Biochemist: What surface does the nanobody cover on FliT, the flagellar protein from Pseudothermotoga?

Target: MKEIFEIEKQIDSLIEQHEYEKILNLLFQREKLIKNLSSIDKKIAQILVEADKVRIDKIKSHMAQIQQNALQTKNAESAIKLYRYISDSKGTRLDEKM

Starting nanobody: QVQLVESGGGSVQAGGSLRLSCAASGTIDDVYLMGWFRQAPGKEREGVAALDTDDGSTYYADSVKGRFTVSLDNAKNTVYLQMNSLKPEDTALYYCAALYAGPRYAPRHPFVFYWGQGTQVTVSA

Here is the predicted structure of the unmutated complex.
């Protein structure tokens, strides 16, 4: 559980730095950690990762701003990959009902 | 600000039963999970039983399934742990815990565990 709390803290910091490829790596690591949790810890993690709903809205806002200010292709590509990963409704998401 | 007060610990012989109580007070509307953790000497704290305060779903450690039952009295804001068929391996300090996460979509709300003081359970052979 401590590793998952640290990943959550890092994700929020990396969103502000526009480091979207690093966020994707952390999300994959988080998914692997959650799979191996006990039922109680898995439920705690499910509640914790509800923050992804807020994160996806913030990333959408960042994507819109990048498009307005002349695109940085690398940042736009990384943000699109992260948005798609978080928005996937099957198999890998803890909360599929937004 | 959630306050948790445990009671019901004590000493019992193997095969016996105890019932732990945890009264919760304060800003409990945003408590999403309540339950029990335990820590034996020289071991890490582990989850024992938990209850989702929204839908009433229950979760148990494999070592206690079928022996322990967690329940909630909403009128008293009190969570219980009924412990049956106790074993010496169940000897530990038992903590009530509440997971407070605030409004589900609030971006700045901290994820917080509140803990009770703990109540000792001792099971002799």

Structural biologist: A largely hydrophobic helical face, with the target's Ile40, Ile44, Ile47 and Leu48 flanked by its charged Lys43 and Glu50. Nanobody numbering is sequential, and substitutions are always in the nanobody. All structures and binding outcomes here are computed, not measured.

Biochemist: Consider Leu33→Ile, Leu99→Phe, Arg104→Pro and Tyr105→Lys together. Do they raise, lower or preserve binding?

Structural biologist: They are predicted to lower it, and no reliable pose emerges. Originally, Leu33 in CDR1 touches the target's Lys43 and Ile44, while in CDR3 Leu99 meets Ile47, Arg104 pairs with Glu50 and Tyr105 grazes Val54. No single substitution can be blamed.

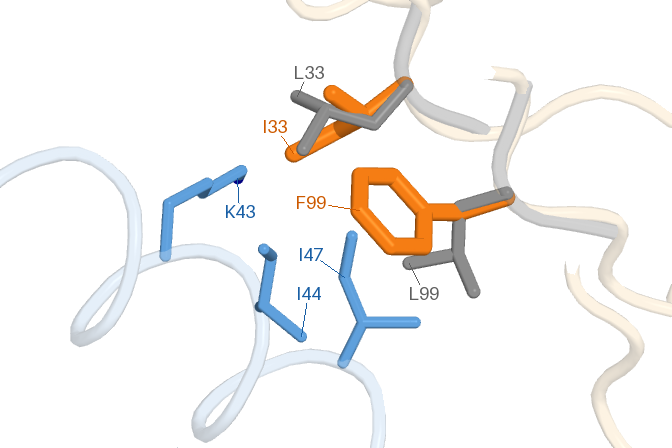
Leu33→Ile and Leu99→Phe near Lys43, Ile44 and Ile47, with old side chains gray, new ones orange and target residues blue. Here and below, any dashes link polar atoms that lie close in one sampled model; some don't hold up in repeat predictions, and the text doesn't count them.

Biochemist: Is the Tyr32→Ser variant going to bind worse?

Structural biologist: No, it is predicted to bind better and becomes the best design so far. Both side chains at this CDR1 position touch the target's Ile47, so the ring seems dispensable, though the contacts don't explain the gain.

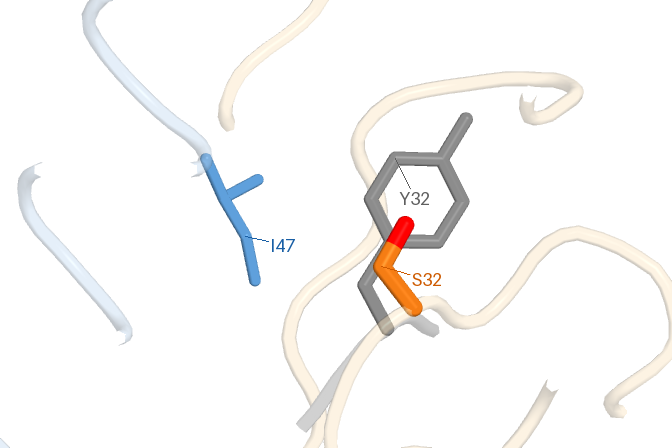
Tyr32→Ser beside the target's Ile47.

Biochemist: If Pro103→Phe were the only difference from that design, would binding stay the same?

Structural biologist: No, predicted binding increases, so it joins Ser32 in the best design so far. This CDR3 proline makes no lasting contact, whereas phenylalanine lies against the target's Leu48, Glu50 and Ala51, probably burying more nonpolar surface.

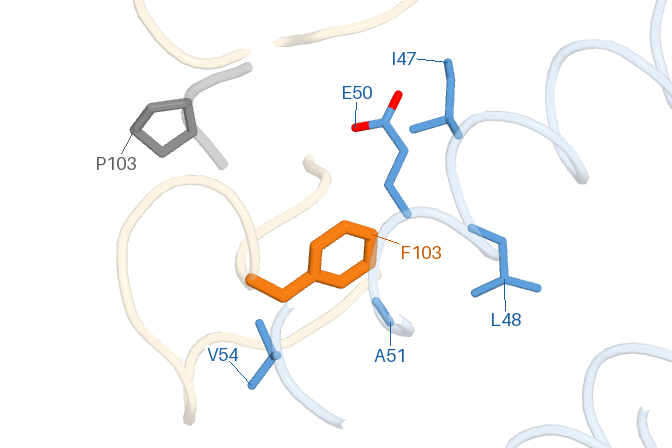
Pro103→Phe with the target's Leu48, Glu50 and Ala51.

Biochemist: Would Leu33→Trp bind better or worse than the best design so far?

Structural biologist: Much worse, by prediction. Leucine fits against the target's Lys43 and Ile44, while tryptophan leaves the complex without a dependable pose. The indole may not fit there.

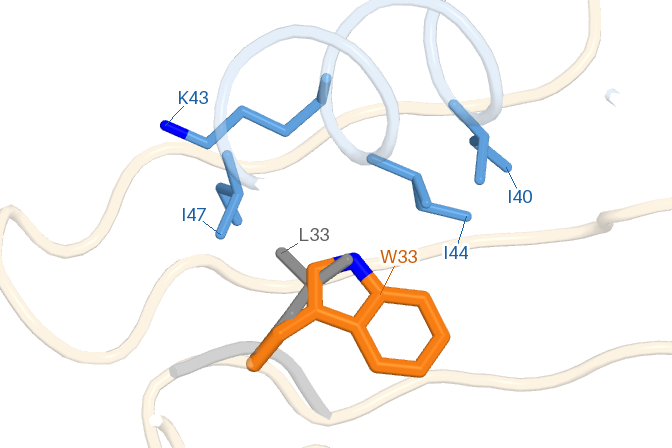
Leu33→Trp overlaid near the target's Lys43 and Ile44.

Biochemist: Consider Leu33→Tyr. What does it do to binding?

Structural biologist: It lowers predicted binding sharply. Again no convincing arrangement replaces leucine's contacts with the target's Lys43 and Ile44, so a smaller ring bearing a hydroxyl is no remedy.

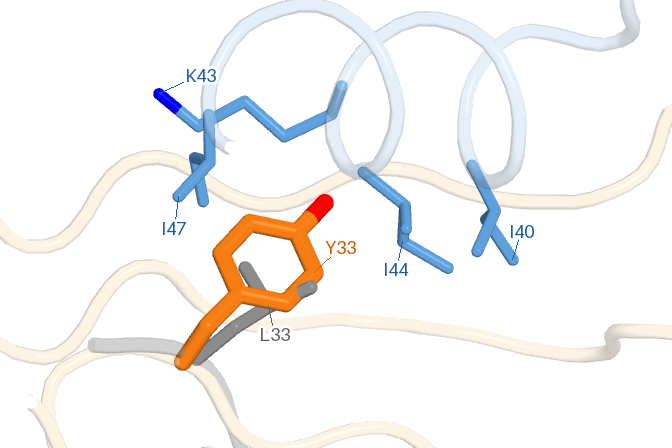
Leu33→Tyr overlaid near the target's Ile40, Lys43 and Ile44.

Biochemist: Is Tyr59→Leu going to bind worse?

Structural biologist: Yes, far worse in the prediction. Tyr59 in CDR2 spans the target's Ile40 and Lys43, but leucine keeps only Lys43. The ring's reach probably matters, and a new contact between the nanobody's Phe113 and the target's Phe5 doesn't compensate.

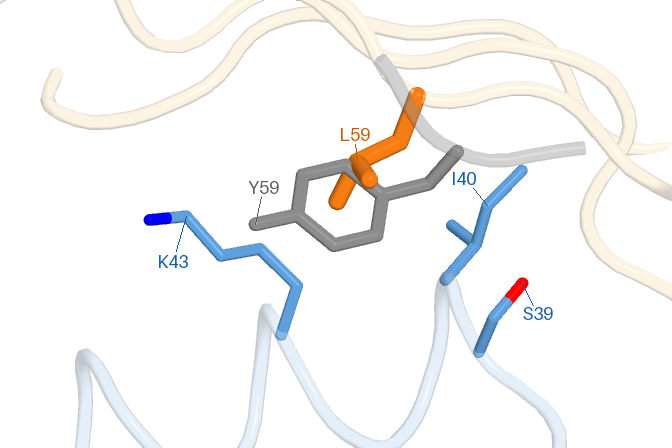
Tyr59→Leu beside the target's Ser39, Ile40 and Lys43.

Biochemist: With Ala106→Trp as the only difference, would binding hold steady?

Structural biologist: No, it is expected to fall steeply. Ala106 in CDR3 has no stable contact. Tryptophan meets the target's Ile34, Ala45, Leu48 and Val49 and hydrogen-bonds to the target's Asp52, but the nanobody sits differently, apparently in a poorer arrangement overall.

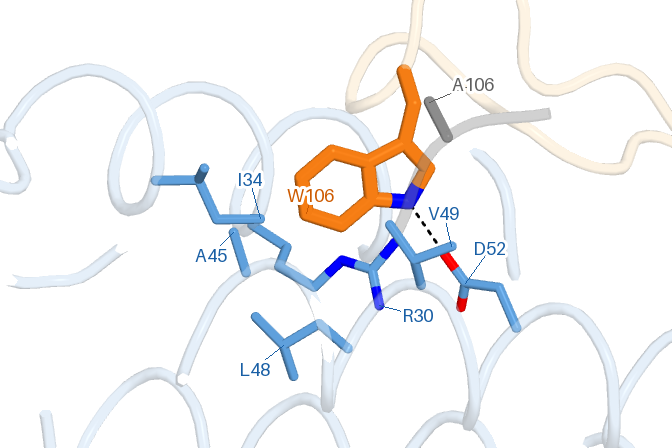
Ala106→Trp with the target's Ile34, Ala45, Leu48, Val49 and Asp52.

Biochemist: Would Leu33→Phe bind better or worse?

Structural biologist: Much worse, computationally, with no trustworthy pose. Phenylalanine is nonpolar like leucine, so hydrophobicity alone seems insufficient beside the target's Lys43 and Ile44.

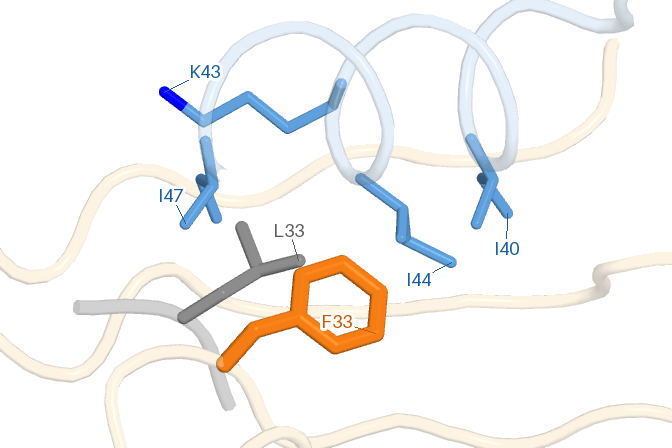
Leu33→Phe near the target's Lys43, Ile44 and Ile47.

Biochemist: Consider Arg108→Tyr. Does binding rise, fall or hold?

Structural biologist: It is predicted to fall. Neither side chain at this CDR3 position steadily touches the target. The nanobody's Ser32 regains an intermittent contact with the target's Ile47, but that doesn't explain the decline.

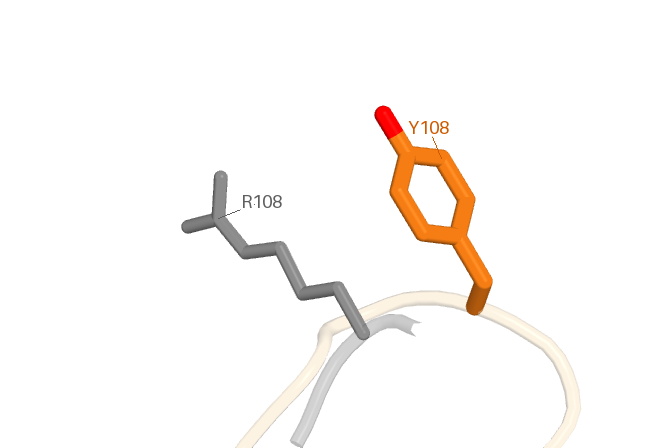
Arg108→Tyr, with no target residue close enough to draw.

Biochemist: Is a variant with Leu33→Val, Phe103→Pro, Tyr105→Phe and Ala106→Thr going to bind worse?

Structural biologist: Yes, far worse by prediction, and its placement is uncertain. Tyr105 and Ala106 have no steady contacts to lose, but Leu33 and Phe103 do. Giving up the ring against the target's Leu48, Glu50 and Ala51 plausibly contributes, although the effects can't be separated.

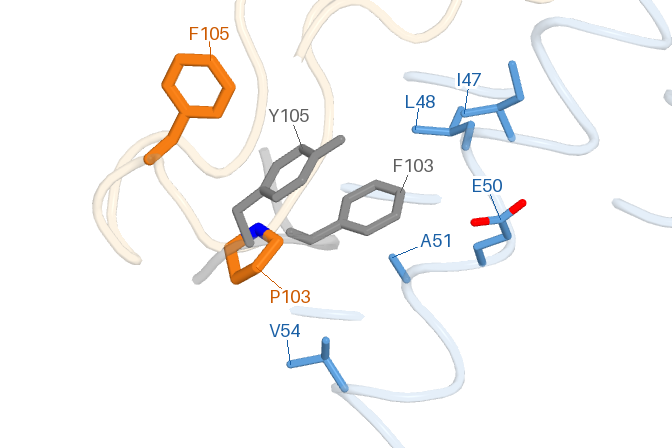
Phe103→Pro and Tyr105→Phe overlaid near the target's Leu48, Glu50, Ala51 and Val54.

Biochemist: If Leu33→Ile were the only difference, would binding remain the same?

Structural biologist: No, predicted binding drops greatly, and no pose is convincing. Isoleucine matches leucine's size but branches nearer the backbone, suggesting that shape matters against the target's Lys43 and Ile44.

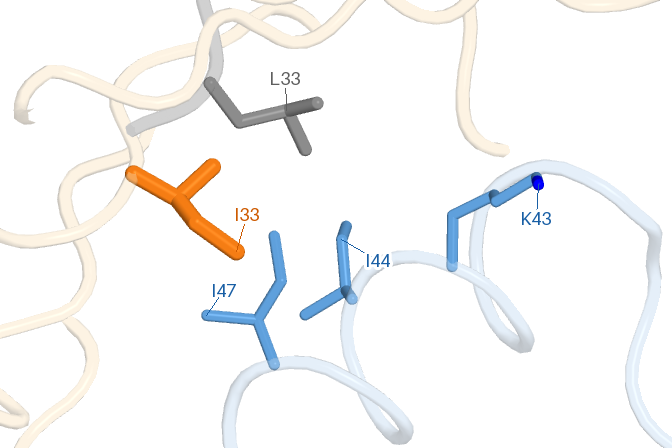
Leu33→Ile near the target's Lys43, Ile44 and Ile47.

Biochemist: Would Leu33→Ser do better or worse?

Structural biologist: Far worse in the model, without a settled pose. Small, polar serine presumably can't fill the space leucine occupies next to the target's Ile44.

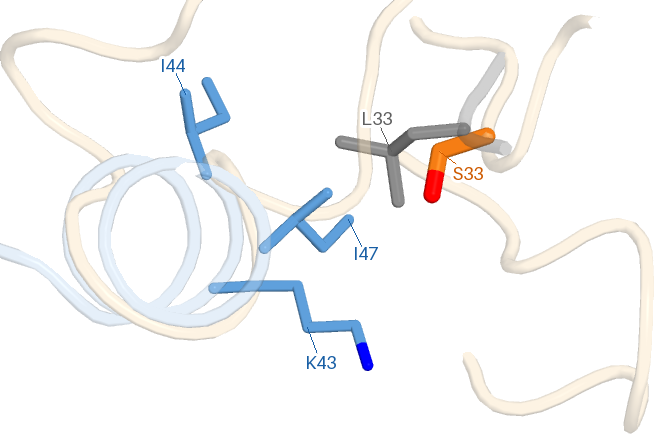
Leu33→Ser overlaid near the target's Lys43, Ile44 and Ile47.

Biochemist: Consider Asp52→Tyr, Tyr59→Leu, Arg104→Phe and Phe111→Thr. How does binding respond?

Structural biologist: The prediction is a large decrease, with no reliable complex. The set removes salt bridges from the nanobody's Asp52 to Lys43 and Arg104 to Glu50, plus Phe111's ring against the target's Phe5, Ile47 and Leu48. Tyr59→Leu is costly alone, so the others' shares are unclear.

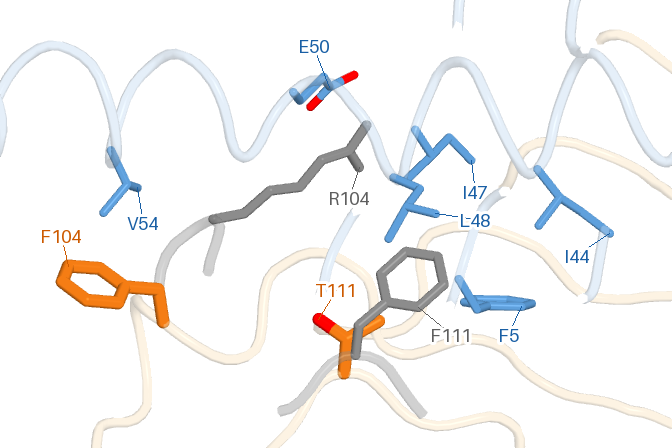
Phe111→Thr and Arg104→Phe overlaid near the target's Phe5, Ile47, Leu48 and Glu50.

Biochemist: Are Phe103→Ala, Arg104→Ser, Phe111→Tyr and Phe113→Glu together going to weaken binding?

Structural biologist: Yes, greatly, according to the prediction, which finds no dependable pose. All four CDR3 residues originally touch the target. Losing Phe103's ring could hurt, as could putting a charge where Phe113 meets the target's Ile44, but neither is isolated here.

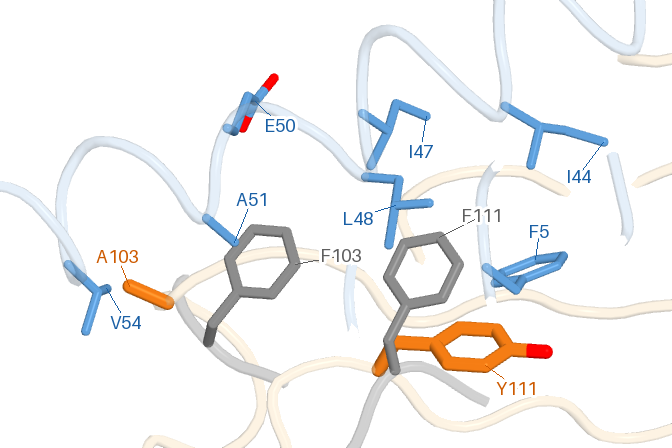
Phe111→Tyr and Phe103→Ala overlaid near the target's Phe5, Ile47, Leu48 and Ala51.

Biochemist: With only Asp52→Thr, would binding stay the same?

Structural biologist: No, computed binding falls sharply. Threonine at this CDR2 position still touches the target's Lys43 but can't form aspartate's salt bridge. The nanobody's Leu33, Ala50 and Phe103 also lose contacts, while Ser32 and Phe113 gain some, so the charge pair may help seat the whole interface.

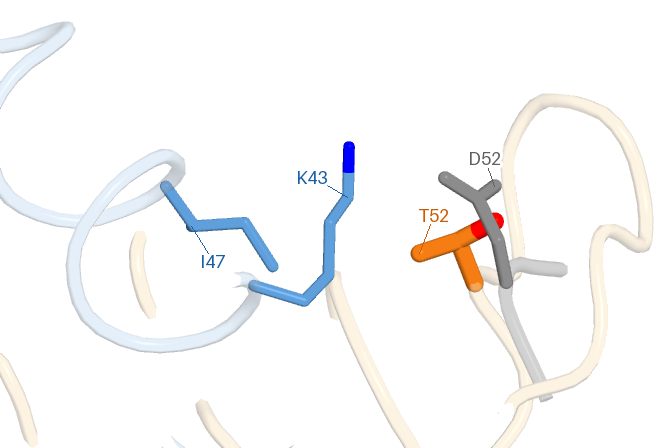
Asp52→Thr with the target's Lys43 and Ile47.

Biochemist: Would Leu33→Gln bind better or worse?

Structural biologist: Much worse, by prediction, again without a credible pose. Glutamine is close to leucine in size, but its polar amide probably suits the target's Ile44 poorly.

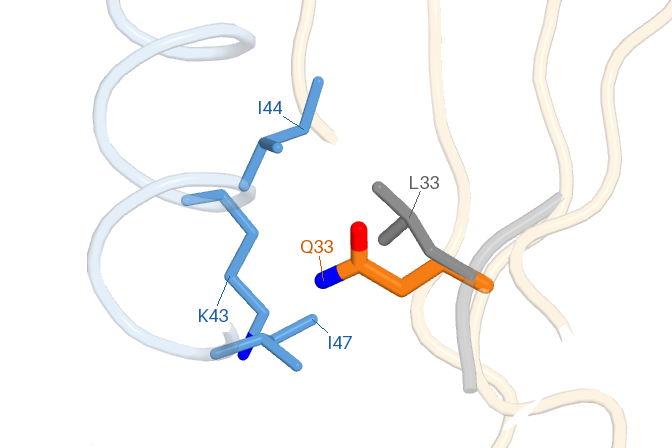
Leu33→Gln overlaid near the target's Lys43, Ile44 and Ile47.

Biochemist: Consider Tyr105→Gly, Ala106→Trp, Arg108→Tyr and Phe111→Ala. Do they raise, lower or preserve binding?

Structural biologist: They raise predicted binding, and all four are kept. Positions 106 and 108, previously without steady contacts, now engage the target. Trp106 lies against Asp12, Ile15, Glu16, Arg55 and Lys58, hydrogen-bonding to Glu16. Tyr108 touches Asp12, Ala51 and Val54 and hydrogen-bonds to Asp12 and Arg55. Such rings suit a mixed surface, covering nonpolar atoms while offering polar groups.

Gly105 only grazes the target's Val54, Ala111 keeps little of phenylalanine's contact, and Arg104 loses its salt bridge to Glu50. Since Trp106 and Tyr108 each do worse alone, the smaller residues may let CDR3 rearrange to place them, though this trial can't apportion credit.

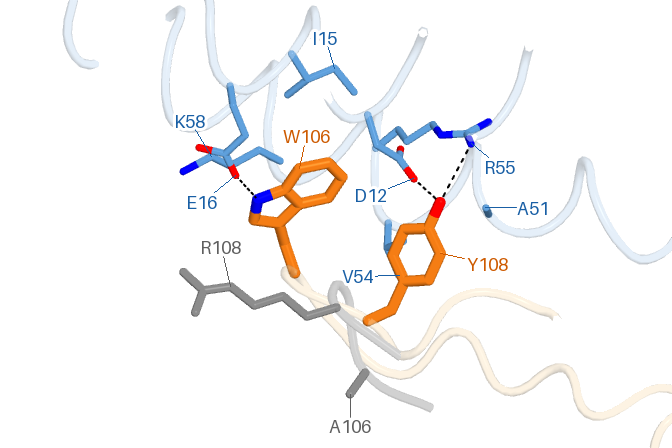
Ala106→Trp and Arg108→Tyr with the target's Asp12, Ile15, Glu16, Val54, Arg55 and Lys58.

Biochemist: Which design is best overall?

Structural biologist: That one, combining Tyr32→Ser, Pro103→Phe, Tyr105→Gly, Ala106→Trp, Arg108→Tyr and Phe111→Ala. It is predicted to bind far better than the starting nanobody, with moderate confidence in its interface.

Final nanobody: QVQLVESGGGSVQAGGSLRLSCAASGTIDDVSLMGWFRQAPGKEREGVAALDTDDGSTYYADSVKGRFTVSLDNAKNTVYLQMNSLKPEDTALYYCAALYAGFRGWPYHPAVFYWGQGTQVTVSA

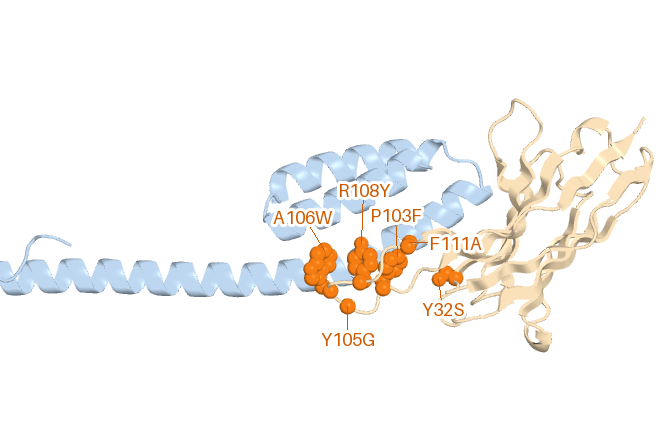
The final complex, with the target pale blue, the nanobody pale orange and substituted side chains as orange spheres.

Biochemist: So what does this target want from a binder?

Structural biologist: The predictions favor a hydrophobic center, with Leu33, Leu99 and Phe113 covering the target's Ile44 and Ile47, and a small serine at 32. Beside it, they favor the nanobody's Asp52 paired with Lys43, Tyr59's ring across Ile40 and Lys43, and Tyr60's backbone hydrogen bond to Ser39. In CDR3 they favor Phe103 over the target's Leu48 and Ala51, and Trp106 and Tyr108 reaching the Asp12 and Arg55 patch, accompanied by Gly105 and Ala111.

They argue against replacing Leu33, even with isoleucine, removing the charge at 52, trading the ring at 59 for leucine, or introducing Trp106 or Tyr108 alone.